Target: DUF2018 domain-containing protein from Campylobacterota, possibly a single domain of it.

Target sequence: MKLFDDDDFMVTSPKENFFAISKTANINIVEMELEKMLERLAVAEKMLEDKGLEEEFDRTYSIMRADVTELENRVNSIFIELVGNIVTQCE

Starting minibinder: RLRRIFEELREEVRSPEELEEFFRQYARERPGRRPFRIDERRFRRSIRNLWELLRRPRSGERVNVELVLRFIQILLRVLVVGREEEERRRRRR

Nothing was measured at the bench; all structures and outcomes here are computed predictions.

## Step 1: R70V

Binder R70, in helix 4, hydrogen-bonded to target N17 and lay against I21. Where R70V was made, predicted affinity climbed. Valine touched both residues without the hydrogen bond, so a compact nonpolar group may suit this spot, although the binder also shifted and its R30 gained a salt bridge to target D5. R70V became the reference.

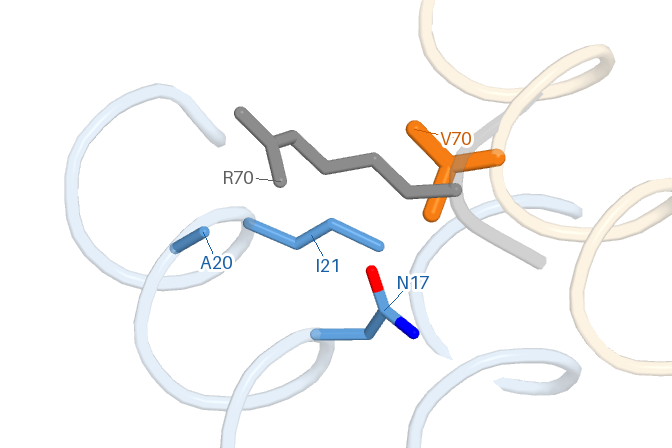
R70V beside target N17, A20 and I21, with the old side chain gray, the new one orange and target residues blue. Dashes in these pictures mark polar contacts in a single prediction; some don't hold up in repeat predictions, and the text doesn't count them.

## Step 2: R62Y

Binder loop residue R62 only grazed target E91. When R62Y was modeled, the complex was destabilized. Tyrosine made no lasting contact, the binder moved, and the R30 bridge to target D5 disappeared. A positive charge near the acidic E91 may have been useful. The reference stayed.

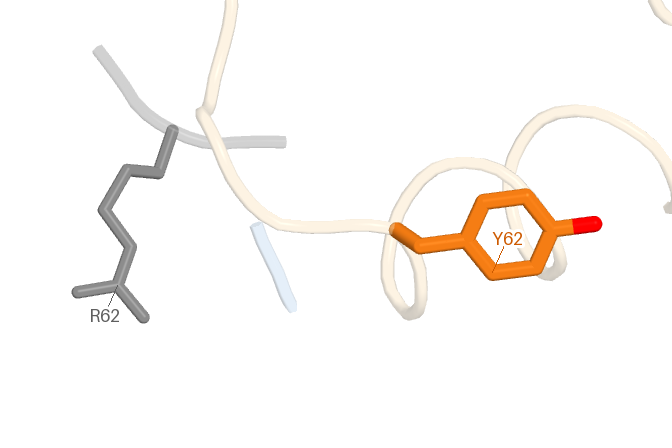
R62Y, with the old binder laid onto the new pose and no target residue close enough to draw.

## Step 3: R33F+R42L+R77K

Binder R33, in a loop, had no regular partner. R42, in helix 3, lay against target S77, I78 and E81 and formed a salt bridge with E81, while R77, in helix 4, touched target V11. Together, these mutations severely impaired predicted binding. No reliable complex emerged, and they were dropped. Losing the salt bridge was a plausible cause, though not an isolated one.

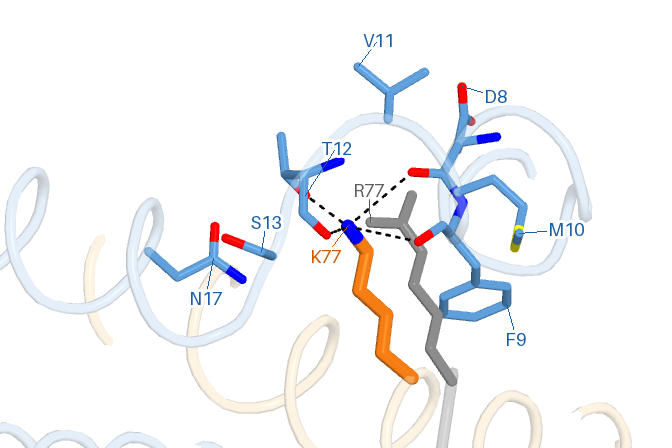
R77K with target D8 through S13 and N17.

## Step 4: R37Y

Binder R37, in strand 1, touched target N73 and made a backbone hydrogen bond to S77. With R37Y, computed affinity rose. Tyrosine kept only the N73 contact, and the binder's R30 lost its bridge to target D5, so the contacts did not explain the gain. R37Y joined the reference.

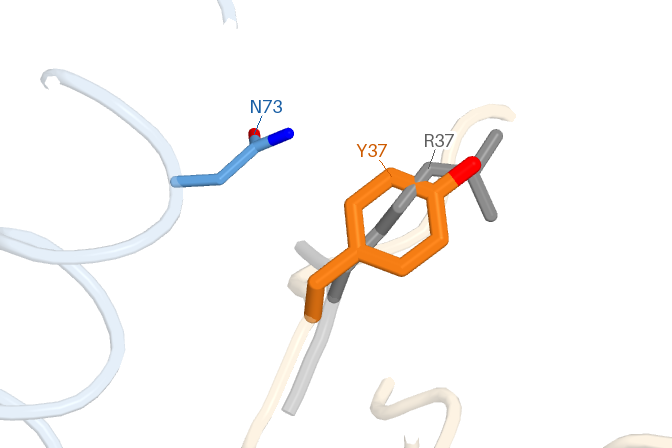
R37Y next to target N73.

## Step 5: R1L+F71Y

Binder R1 had no persistent contact, and F71, in helix 4, rested on target G84. When R1L+F71Y was modeled, the complex became less stable. L1 remained free and Y71 still covered G84. The added hydroxyl may fit poorly on the close surface a glycine offers, but R1L could also have contributed. Neither was kept.

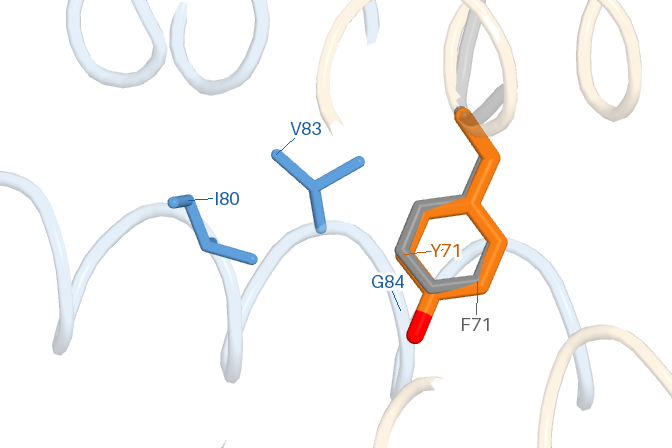
F71Y with target I80, V83 and G84.

## Step 6: R42I+R56W+I74V

Binder R42 held the bridge to target E81, R56 in helix 3 hydrogen-bonded to the backbone of target T88, and I74 in helix 4 sat against target N17, I80 and V83. Introduced together, the mutations greatly weakened predicted binding. The binder could not be placed with confidence. Removing two polar anchors while shrinking a hydrophobic side chain may have been too much, and the set was discarded.

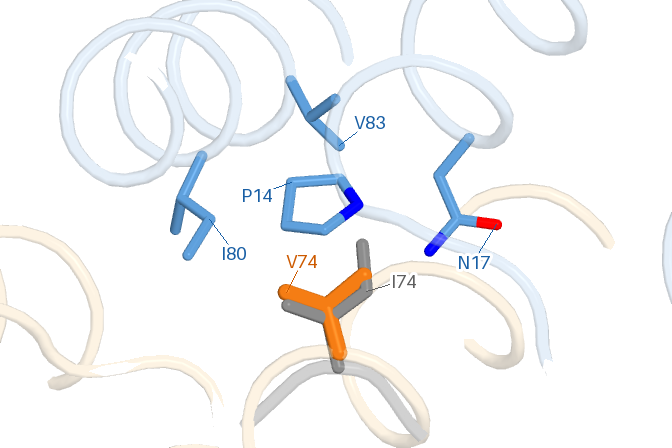
I74V among target P14, N17, I80 and V83.

## Step 7: Y37S+R42E

Binder Y37 leaned on target N73, and R42 paired with target E81. Where Y37S+R42E was made, predicted affinity fell steeply. No dependable binding geometry remained. Glutamate at 42 would be expected to repel E81, though losing the tyrosine ring may also have mattered. The reference was unchanged.

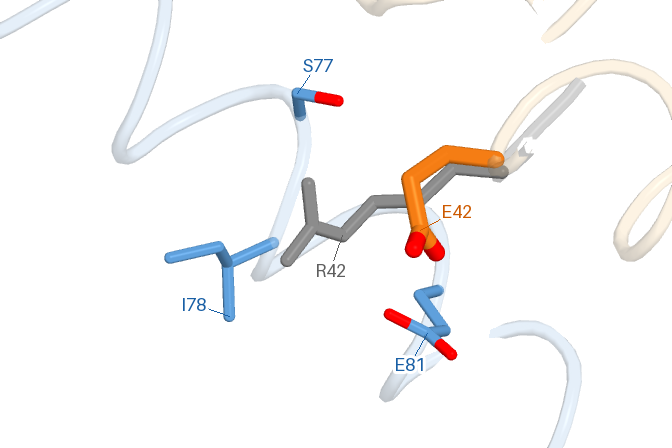
R42E near target S77, I78 and E81, with the variant laid onto the earlier design's pose.

## Step 8: F36L+R56S

Binder F36, in strand 1, covered target V11, S13 and P14, while R56 bonded to the target's T88 backbone. Modeling F36L+R56S destabilized the complex. In a shifted pose, leucine touched target P14 and I80, and serine merely brushed E91. Both replacements probably lacked the reach of the originals, and neither was retained.

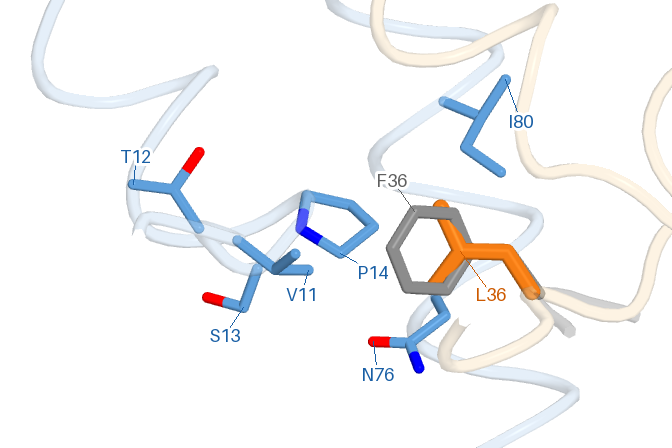
F36L with target V11 through P14, N76 and I80.

## Step 9: R33H+R42E+R77L

Binder R33 and R77 now both formed salt bridges with target D8, R77 also touched V11, and R42 still bridged to E81. This combination sharply impaired predicted binding. It yielded no trustworthy complex and was dropped. Removing three positive charges that faced acidic residues, and reversing one of them, was the likely reason.

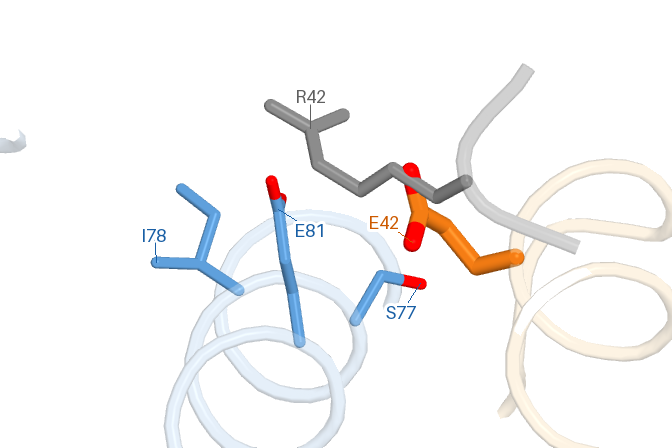
R42E beside target S77, I78 and E81.

## Step 10: S46V+Q73N

Binder S46, in helix 3, made only glancing contact with target I80, and Q73, in helix 4, had no consistent partner. Where S46V+Q73N was made, predicted affinity increased. Valine packed against target I80 and E81, and the binder's R42 gained a hydrogen bond to target S77. The binder's new N73 stayed unengaged, so better nonpolar filling at 46 seemed the likelier cause, though it was not tested alone. Both entered the reference.

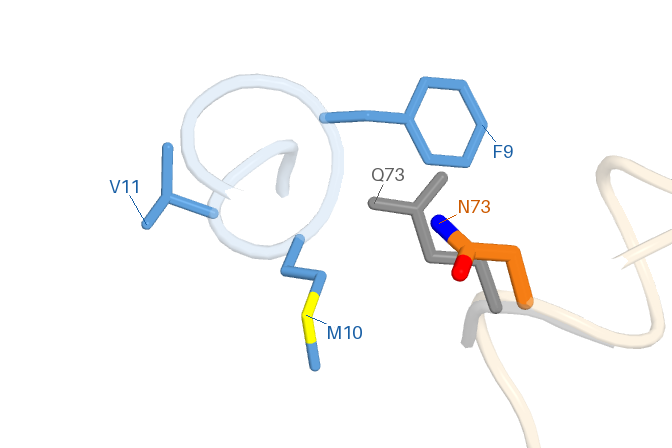
Q73N near target F9, M10 and V11.

## Step 11: Y37E+I74L+R93Q

Binder Y37 touched target N73, I74 contacted target N17, I80 and V83, and the terminal R93 was free. When Y37E+I74L+R93Q was modeled, the complex was essentially unaffected. E37 hydrogen-bonded to target N73, L74 exchanged I80 for P14, and Q93 remained free. The changes may each have been tolerated or may have offset one another. The reference stood.

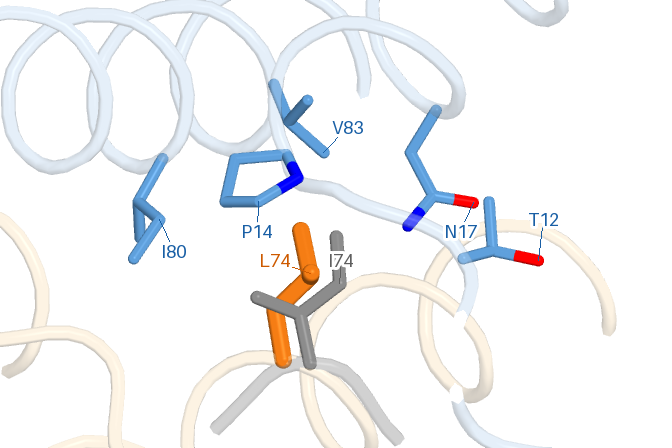
I74L among target T12, P14, N17, I80 and V83.

## Step 12: N64L+N73W

Binder loop residue N64 lightly touched target C90 and E91, while binder N73 had no stable contact. Introducing N64L+N73W badly impaired predicted binding. Yet leucine settled against target C90, tryptophan reached F9, and further contacts appeared elsewhere. These did not account for the loss; the loop may need a polar residue at 64. The pair was discarded.

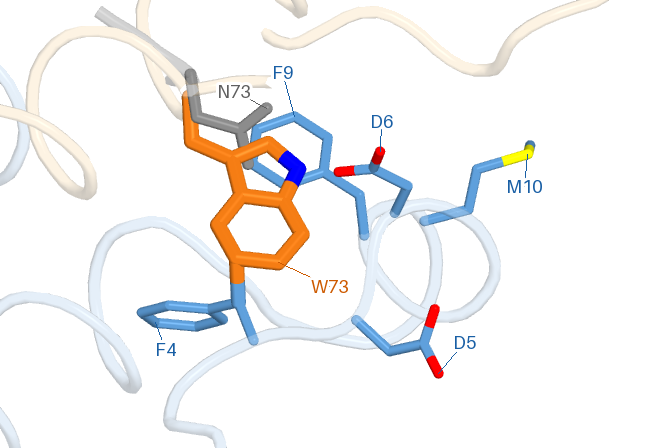
Binder N73W with target F4, D5, D6, F9 and M10.

## Step 13: N64P

Binder N64, at the fringe of target C90 and E91, was next changed alone. With N64P, predicted affinity dropped sharply. Proline just grazed C90, and the binder's L67 lost its C90 contact. Like leucine, proline lacks asparagine's hydrogen-bonding side chain, and it may also have distorted the loop. N64 was retained.

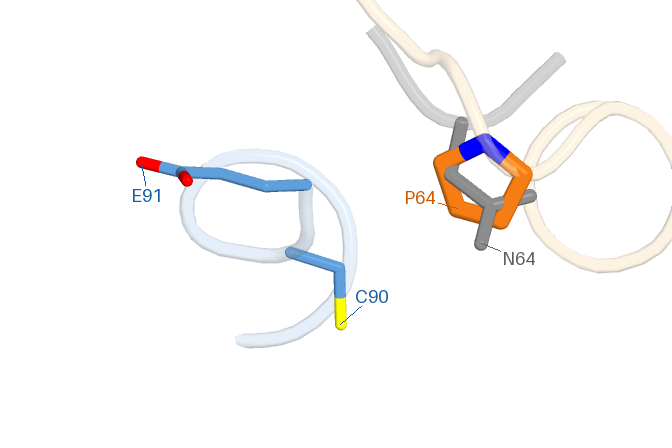
N64P next to target C90 and E91.

## Step 14: N49K+R58Q+V68T

Binder N49, in helix 3, hydrogen-bonded to target N85 and touched T88. R58, in the same helix, had no lasting contact, and V68, in helix 4, skimmed target V87. When N49K+R58Q+V68T was modeled, the complex was stabilized. Lysine kept the hydrogen bond and lay along target G84, N85 and T88, while Q58 and T68 added no contacts. The longer side chain at 49 may have helped, but its share was not separated. All three were carried forward.

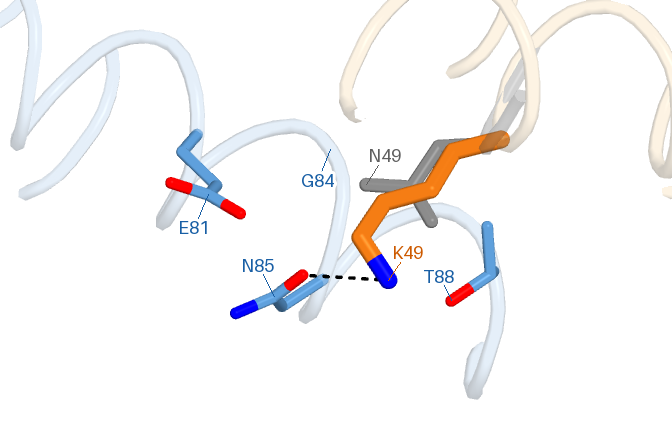
N49K with target E81, G84, N85 and T88.

## Step 15: R33N

By now binder R33 was only in marginal contact with target D8. On introduction, R33N had no appreciable effect on predicted binding. Asparagine found no partner, suggesting that this loop contact contributed little. The reference kept R33.

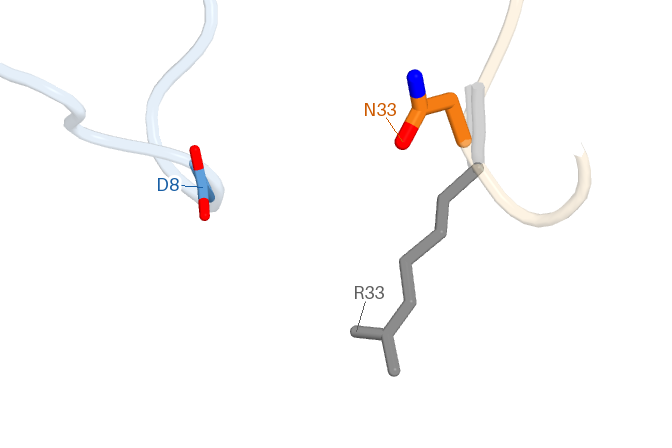
R33N near target D8.

## Step 16: V78S

Binder V78, in strand 2, just reached target I80. Where V78S was made, predicted affinity slipped. Serine touched I80 just as lightly, but the pose moved, taking the binder's I38 off target S77 and bringing its R90 near the like-charged target R74. Valine may have supported the strand better than a small polar residue could. V78S was not kept.

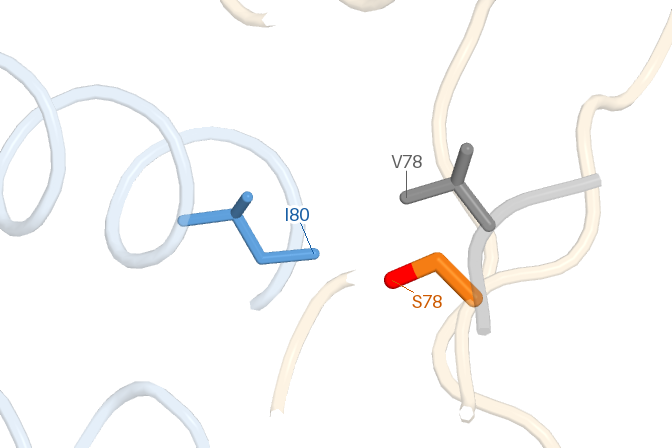
V78S beside target I80.

## Final design

The best design was the step 14 reference, carrying R37Y+S46V+N49K+R58Q+V68T+R70V+Q73N. It was predicted to bind far better than the start, with a confidently modeled interface.

Final sequence: RLRRIFEELREEVRSPEELEEFFRQYARERPGRRPFYIDERRFRRVIRKLWELLRRPQSGERVNVELTLVFINILLRVLVVGREEEERRRRRR

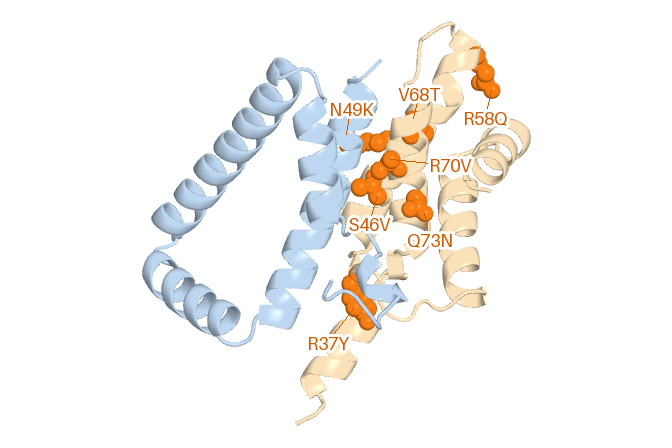
The final complex, with the target pale blue, the binder pale orange and side chains that differ from the start as orange spheres.

## What the predictions favored

The predictions favored a binder that followed the target's helix from N73 to T88. On binder helix 3, this meant arginines at 42 and 45 facing target E81, valine at 46 against I80, lysine at 49 reaching N85, leucine at 53 on V87 and T88, and arginine at 56 bonding to the T88 backbone.

On helix 4, they favored nonpolar side chains: binder L67 on target I21, V87 and C90, V70 on N17, F71 over G84, and I74 against N17, I80 and V83. At the edges, binder F36 covered target S13 and P14, Y37 and I38 met target N73 and S77, and the polar N64 hydrogen-bonded to the target's E91 backbone.

The clearest things to avoid were proline at binder position 64 and replacement of R42, although R42 was only ever changed alongside other residues. Serine at 78 and tyrosine at 62 also lowered predicted affinity despite sitting at the margins, and extra contacts alone did not guarantee a better prediction.